A nanobody against ribosomal protein bS16

A lysine stands at the very end of the target sequence, just past a helix that presents both hydrocarbon and positive charge. The target is small ribosomal subunit protein bS16 from Bdellovibrionota, and the binder is a 121-residue nanobody. All structures and binding effects described here come from computation, not experiment.

Target sequence: MAVSIRLSRQGAKKHPQYLIVAVDSQSKRDGEYLEKLGHYYPKAKTQAEKIEINAEALKAWQAKGAQLSQTVGQLVKTLAK

Starting nanobody: QVQLVESGGGLVQAGGSLRLSCAASGRTDSALAEGWFRQAPGKEREFVAVVLLIGGSTDYAHSVKGRFTISRDNAKNTVYLQMNSLKPEDTAVYYCAVFMLDSSGKLRWYWGQGTQVTVSS

A model of the two together, with the target as the first chain:
């Protein structure tokens, strides 16, 4: 089982919000995930408020070989600039 | 509490090379990315390079692509910046930085004290 860390769309069109989730990389079904890891709020006013991740859960998935999706990887790189 | 210690800076002739090191200690197991920034006198601090700790993907400022390489030694908890084909405009204080989750789960930058790189013409 290959696990990916992805964004899952939640909020309304004018107020997008995302869950940060661990999913089976081969799953095609929206809304199904192995674990919710946190949230991404693109409209938040500060960088610190934009993203919230359970550090222990993320570390545990990384230890099992989970990879960041291209979208999540790019998000982290953008926030880190 | 995380501490970052840069080393490897110095004076080098244009066209030369330097390798910067950044040793991290303390609580670094929640880090998502590590990187390098630089600040020349009278200018704002600018992004240089970043590496993701999950997956190892990298990115670079346009001005250094092809000349600088960021890498990490996980066993030593150390990140490196290999700087080749140095130009006088690369002269700056170089800062190591780690992008990690604080206790509330929010991402924050933690900075080192910087190391001077001076490239003479």
């Amino acid at each position: 089982m290959a696990v990916s860390i992805r964004l899952s769309r939640q909020g309304a069109k004018k107020h997008p919000q995302y869950l940060i989730v661990a999913v089976d990389s081969q799953s095609k079904r929206d809304g199904e995930y192995l674990e919710k890891l946190g949230h991404y709020y693109p409209k938040a006013k500060t960088q610190a408020e934009k993203i919230e991740i359970n550090a222990e859960a993320l570390k545990a998935w990384q230890a099992k070989g989970a990879q960041l999706s291209q979208t999540v990887g790019q998000l982290v790189k953008t926030l880190a600039k | 509490q995380v501490q970052l210690v840069e080393s490897g800076g110095g004076l080098v002739q244009a066209g030369g090379s330097l390798r910067l090191s950044c040793a991290a200690s303390g609580r670094t197991d929640s880090a998502l990315a590590e990187g390098w920034f630089r600040q020349a006198p009278g200018k704002e601090r600018e992004f240089v390079a970043v590496v993701l700790l999950i997956g190892g993907s990298t990115d670079y400022a346009h001005s250094v692509k092809g000349r600088f390489t960021i890498s990490r030694d996980n066993a030593k908890n150390t990140v490196y910046l290999q700087m080749n084909s140095l130009k006088p405009e690369d002269t700056a204080v170089y800062y190591c930085a780690v992008f990690m989750l604080d206790s509330s789960g929010k991402l924050r930058w933690y900075w080192g004290q910087g190391t001077q790189v001076t490239v003479s013409s």

Residues are numbered sequentially along each chain, not by an antibody scheme. Each candidate carries one mutation in the nanobody and is compared with the parent sequence, the best design up to that point.

1. Leu101→Pro alters a CDR3 residue that rests on the target's Ile53 and Ala55. With this mutation, the complex is predicted to form much more readily. Proline keeps both contacts, while binder Ser30, Leu32 and Ile54 gain target Ala55, Leu58 and Gln67, respectively, and binder Val50 loses target Lys77. The compact ring probably stiffens the loop and lets its neighbors settle closer. This candidate becomes the parent sequence.

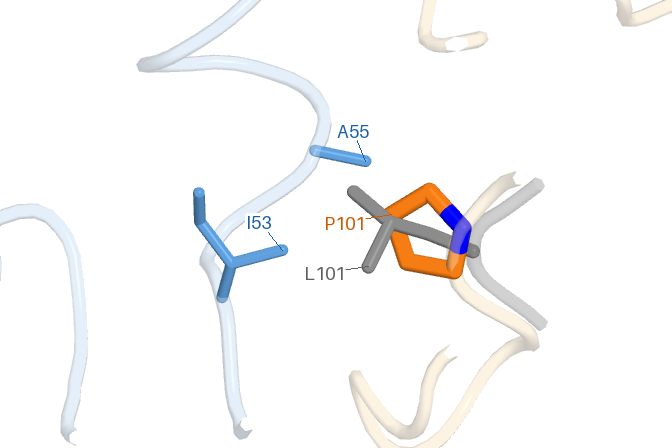
Leu101→Pro beside target Ile53 and Ala55, with the old side chain gray, the new one orange and target residues blue. Throughout, dashed lines are the polar contacts of just the one model drawn; the text follows the consensus of the predictions, so the two can differ.

2. Gly105→Leu adds a side chain where the CDR3 backbone hydrogen-bonds to the backbone of target Ile53. The computed verdict is strongly detrimental. The bond survives, and binder Leu107 even gains contact with that isoleucine, so the contacts do not explain the loss. The loop may need a conformation that only glycine adopts easily.

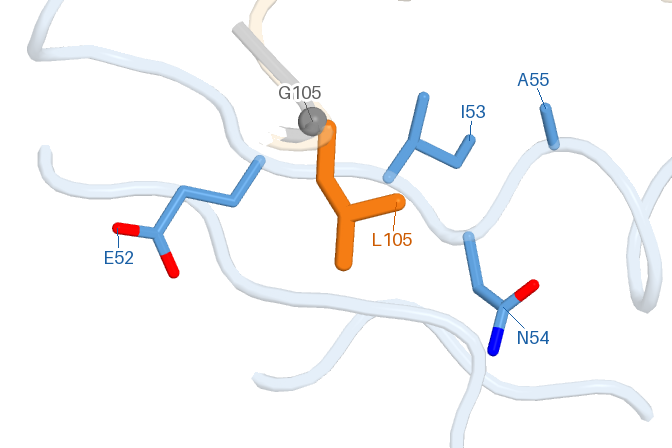
Gly105→Leu near target Glu52, Ile53, Asn54 and Ala55.

3. Ile54→Tyr enlarges a CDR2 residue lying against target Gln62, Gln67 and Leu68. The candidate is expected to bind much as before. Tyrosine retains all three partners and adds target Ala66, while binder Lys106 loses target Ala48. There appears to be room for a ring here, but little reward for it.

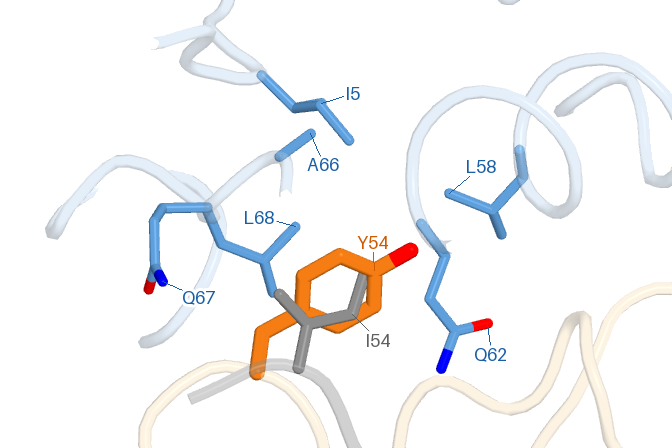
Ile54→Tyr among target Leu58, Gln62, Ala66, Gln67 and Leu68.

4. Lys106→Met removes the charge from a CDR3 residue that touches target Ala48. Modeling suggests that binding is far looser than in the parent sequence. No reliable arrangement of the complex emerges, so new contacts cannot be assigned. Methionine has roughly the reach of lysine, which points to the missing charge, plausibly attracted by target Glu49 and Glu52 nearby.

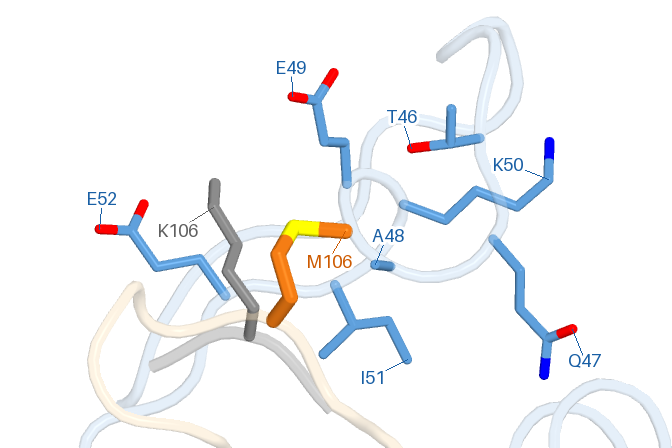
Lys106→Met, laid onto the parent's pose, near target Ala48, Glu49, Ile51 and Glu52.

5. Ser30→Pro, at a CDR1 position touching target Ala55, merits a look: it leaves predicted binding about unchanged. Proline additionally reaches target Leu58 and Lys59, but binder Asp29 loses its salt bridge to that lysine, and binder Lys106 again leaves target Ala48. The gains and losses may simply cancel.

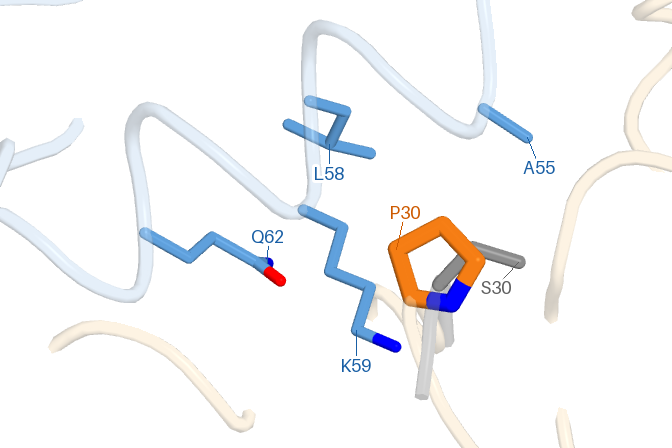
Ser30→Pro facing target Ala55, Leu58, Lys59 and Gln62.

6. Thr58→Gln lengthens a CDR2 residue that only grazes target Lys77. The complex is predicted to form about as readily as before. Glutamine remains just as peripheral, which probably explains the indifference. The contact between binder Lys106 and target Ala48 disappears once more, and evidently counts for little.

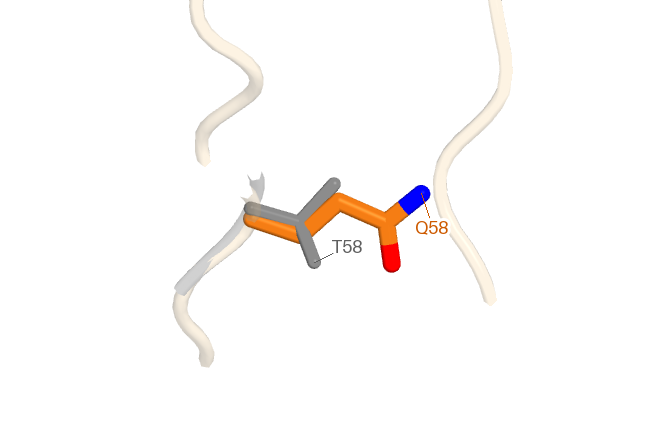
Thr58→Gln, with no target residue close enough to be drawn.

7. Asp29→Lys reverses the charge of the CDR1 residue that lies against target Lys59 and forms a salt bridge with it. The predicted effect is detrimental. The new lysine scarcely reaches its former partner, and binder Lys106 loses target Ala48. Since candidate 5 gives up the same bridge without net harm, repulsion between like charges may contribute here.

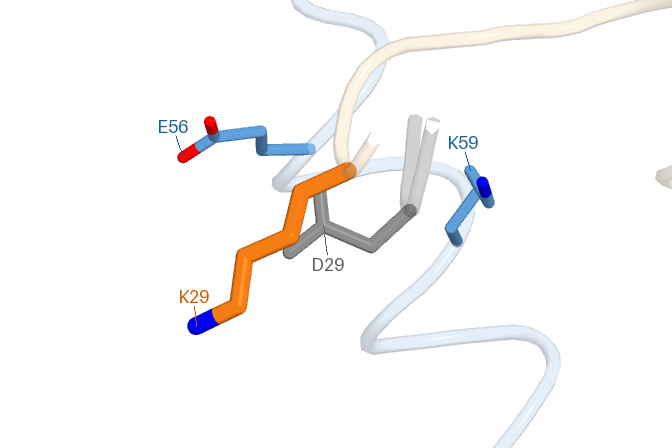
Asp29→Lys near target Glu56 and Lys59.

8. Leu52→Tyr changes the CDR2 residue seated on Gly73, Val76 and Lys77 of the target's last helix. In the model, this candidate binds far more loosely. Tyrosine trades Lys77 for Leu68 and hydrogen-bonds to the Gly73 backbone. Binder Phe37, Phe47 and Val50 gain contacts along the helix, but in CDR1, Asp29, Ser30 and Leu32 lose packing against target Lys59, Ala55 and Val76, respectively. The larger ring seems to lever CDR1 away.

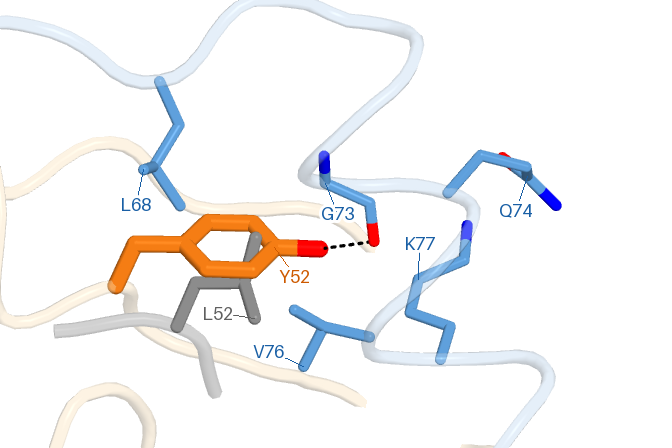
Leu52→Tyr among target Leu68, Gly73, Val76 and Lys77.

9. Pro101→Trp puts the largest side chain in place of the proline that meets target Ile53 and Ala55. The calculation suggests a severe loosening of binding. It yields no dependable complex. Taken with the leucine originally here, the result implies that this spot favors a compact residue, a constrained backbone, or both.

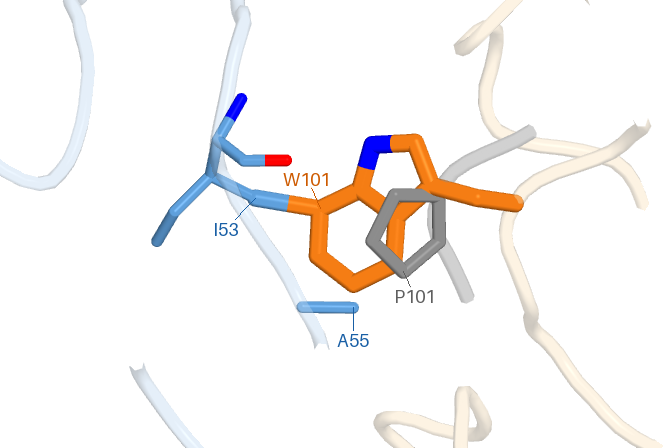
Pro101→Trp beside target Ile53 and Ala55.

10. Val50→Asp, at a CDR2 position in only marginal contact with target Lys77 and Ala80, is instructive because it sharply impairs predicted binding. The model cannot place the candidate with confidence. A nearby lysine might seem to invite an acid, but a carboxylate sheltered between the proteins would have to shed water, perhaps without reaching the lysine's charged tip.

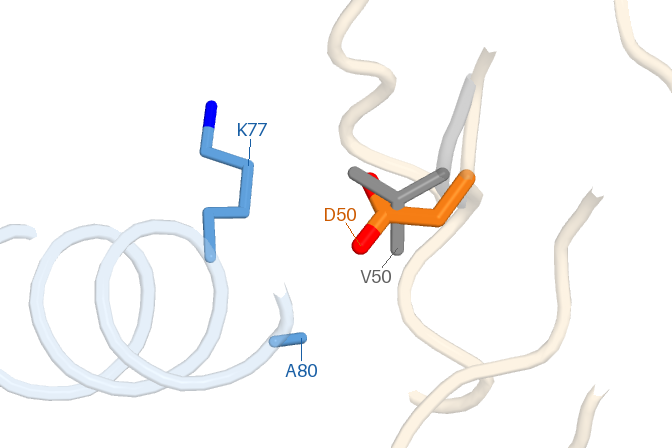
Val50→Asp, laid onto the parent's pose, near target Lys77 and Ala80.

11. Ser30→Val makes the CDR1 residue touching target Ala55 branched and nonpolar. The complex is expected to form less readily. Valine keeps that contact and adds target Lys59, so no lost contact accounts for the result. Because proline is tolerated, the fault is more likely valine's branching or backbone preference than the missing hydroxyl.

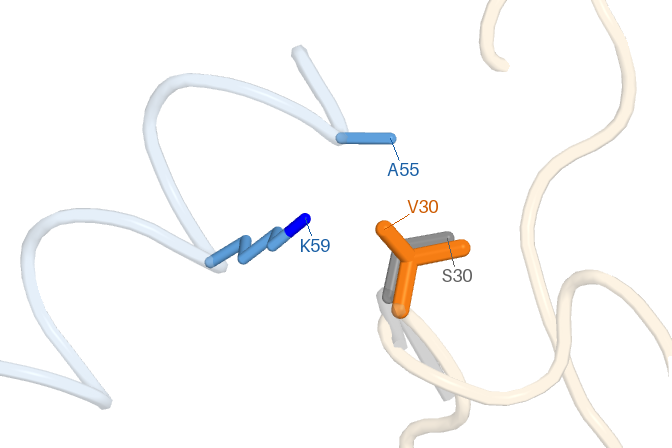
Ser30→Val facing target Ala55 and Lys59.

12. Ala33→Thr modestly enlarges a CDR1 residue that just brushes target Val76. The computed verdict is heavily unfavorable. No trustworthy binding geometry is found. Slight contact need not mean spare room, and the added branch may crowd the target helix or the nanobody's own loops.

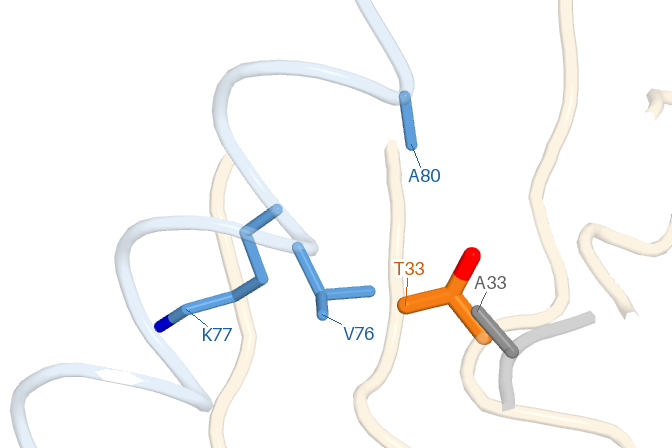
Ala33→Thr near target Val76, Lys77 and Ala80.

13. Lys106→Arg keeps the positive charge on the CDR3 residue next to target Ala48. Binding is predicted to stay about the same. Arginine only skims target Ala48, Glu49 and Ile51. Its contrast with methionine supports the inference that charge matters more than close packing here, although no salt bridge is seen.

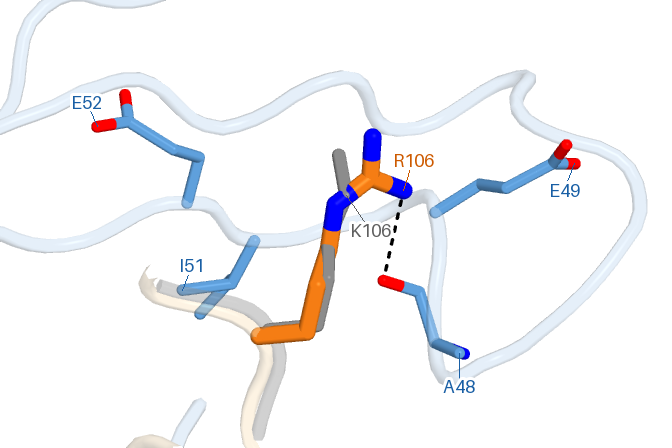
Lys106→Arg near target Ala48, Glu49, Ile51 and Glu52.

14. Leu52→Ala trims the CDR2 side chain that covers target Gly73, Val76 and Lys77. The modeling indicates much weaker binding than in the parent sequence. The candidate has no well-defined placement on the target. Alanine presumably leaves a gap where tyrosine is too bulky, so the hollow beside the target's glycine seems to suit a medium aliphatic group.

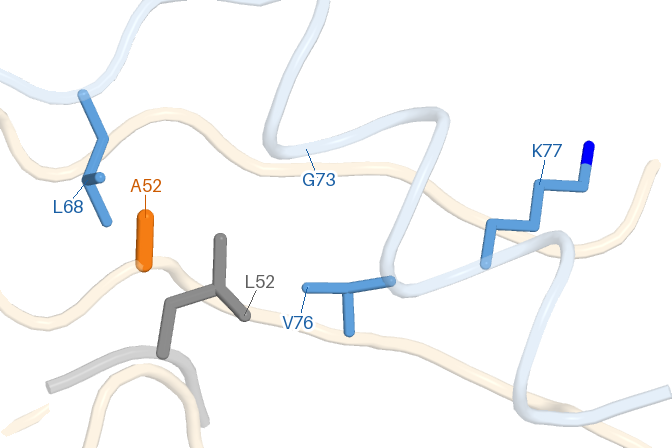
Leu52→Ala among target Leu68, Gly73, Val76 and Lys77.

15. Ala33→Phe, which replaces the methyl group at the edge of target Val76 with an aromatic side chain, deserves attention: it greatly impairs predicted binding. Again no credible complex results. With both a polar and a nonpolar enlargement faring so poorly, lack of space is the simplest explanation.

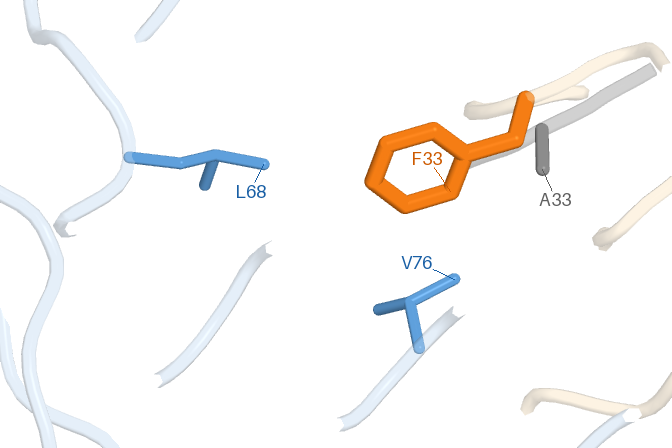
Ala33→Phe near target Leu68 and Val76.

16. Ile54→Ser places a small polar residue where isoleucine leans on target Gln62, Gln67 and Leu68. The complex is predicted to form far more readily. Serine hydrogen-bonds to Gln67 and to the backbone of Leu68, with which it stays in contact. In CDR1, the Asp29 backbone gains a hydrogen bond to target Gln62, while Ser30 and Leu32 reach target Lys59 and Leu68. A short hydroxyl group apparently satisfies this loop's polar atoms and permits a closer approach than isoleucine or tyrosine. This is the new parent sequence.

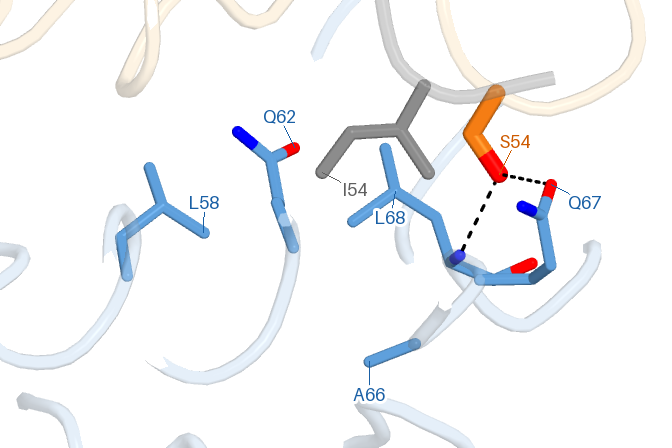
Ile54→Ser among target Leu58, Gln62, Ala66, Gln67 and Leu68.

17. Ala31→Ile adds bulk to a CDR1 residue whose backbone hydrogen-bonds to target Gln62. The predicted effect is harmful. The bond gives way to a glancing contact, and binder Ser30 loses target Ala55. The branched side chain probably displaces the backbone through which this position meets the target.

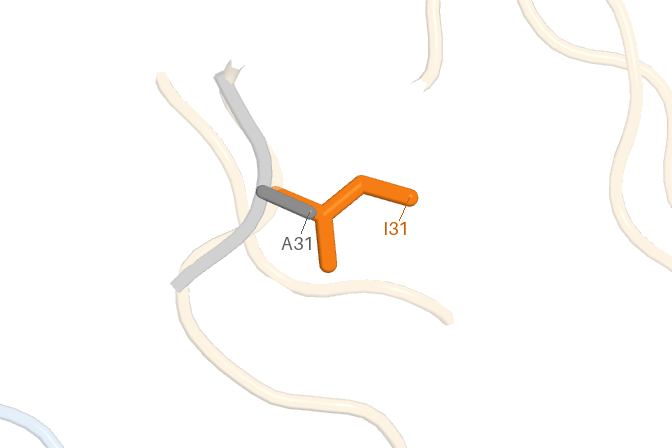
Ala31→Ile, with no target residue close enough to be drawn.

18. Trp109→His shrinks the CDR3 ring that rests on target Ala80. This candidate is expected to bind more tightly. Histidine keeps the contact and adds a hydrogen bond to the Ala80 backbone. Binder Phe37 and Val50 gain target Lys81 and Lys77, while binder Ser30 and Leu107 lose target Lys59 and Ile53. Carbonyls at the end of a helix lack partners within it, which may explain the value of a well-placed donor. The mutation joins the parent sequence.

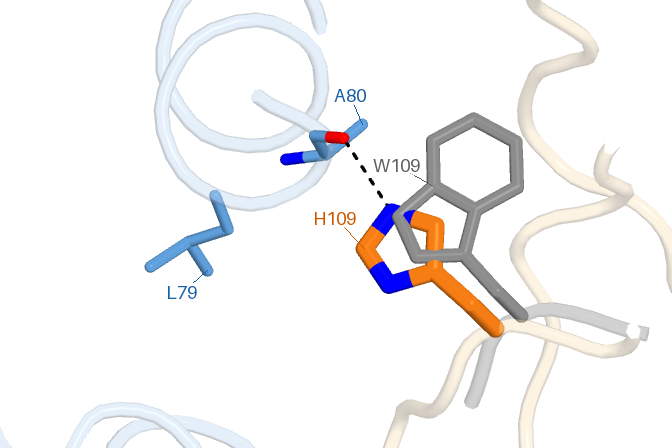
Trp109→His beside target Leu79 and Ala80.

19. Leu32→Glu introduces a charge at the CDR1 residue nestled among target Leu58, Leu68 and Val76. The modeled complex suggests far looser binding. The nanobody shifts, and glutamate keeps only Leu58 of the three while hydrogen-bonding to target Gln62. Binder Asp29 loses its packing and salt bridge with target Lys59 and its backbone bond to Gln62. One new polar bond seems poor compensation for leaving a hydrophobic patch.

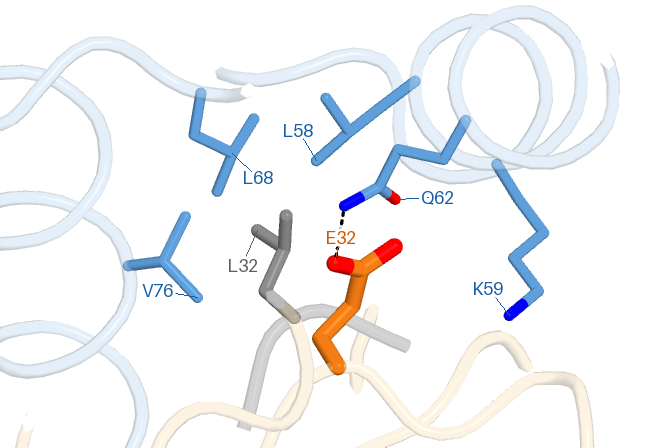
Leu32→Glu among target Leu58, Lys59, Gln62, Leu68 and Val76.

The best design overall is candidate 18, Ile54→Ser/Leu101→Pro/Trp109→His. Its interface is modeled with confidence, and it is predicted to bind far better than the starting nanobody.

Final nanobody: QVQLVESGGGLVQAGGSLRLSCAASGRTDSALAEGWFRQAPGKEREFVAVVLLSGGSTDYAHSVKGRFTISRDNAKNTVYLQMNSLKPEDTAVYYCAVFMPDSSGKLRHYWGQGTQVTVSS

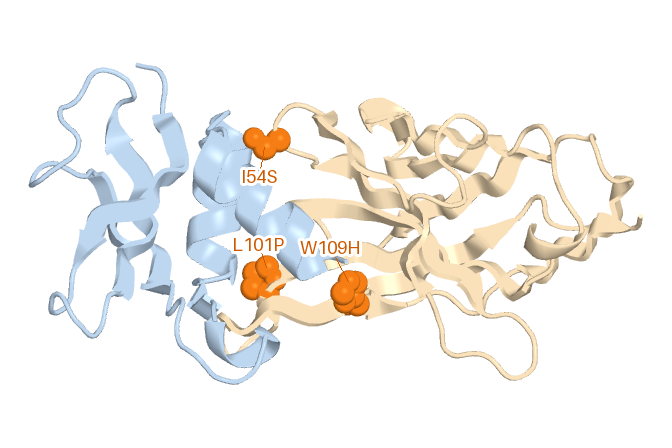
The whole final complex, with the target pale blue, the binder pale orange and the side chains at mutated positions 54, 101 and 109 as orange spheres.

For this target, the predictions favor a closely fitted nonpolar center. Binder Leu32 covers target Leu58, Leu68 and Val76, binder Leu52 sits over target Gly73, and a compact Pro101 meets target Ile53, Ala55 and Leu58. Binder Ala33 is best left small, Val50 nonpolar, and Gly105 without a side chain where it pairs with the target's strand.

Around that center, they favor short hydrogen-bonding groups and complementary charge: serine at binder position 54 for target Gln67 and the Leu68 backbone, histidine at 109 for the target's Ala80 backbone, an acid at 29 facing target Lys59, and lysine or arginine at 106. The target's terminal Lys81 is held by binder Phe37, Phe47 and Asp59, while binder Phe99 lies on target Val76, Leu79 and Ala80, though no candidate tests these four binder positions.

The predictions disfavor acids at binder positions 32 and 50, a positive charge at 29, loss of charge at 106, branched side chains at 30 and 31, added bulk at 33, 101 and 105, and a large change of size in either direction at 52. Extra contacts alone are a poor guide, since all three retained mutations make a side chain smaller.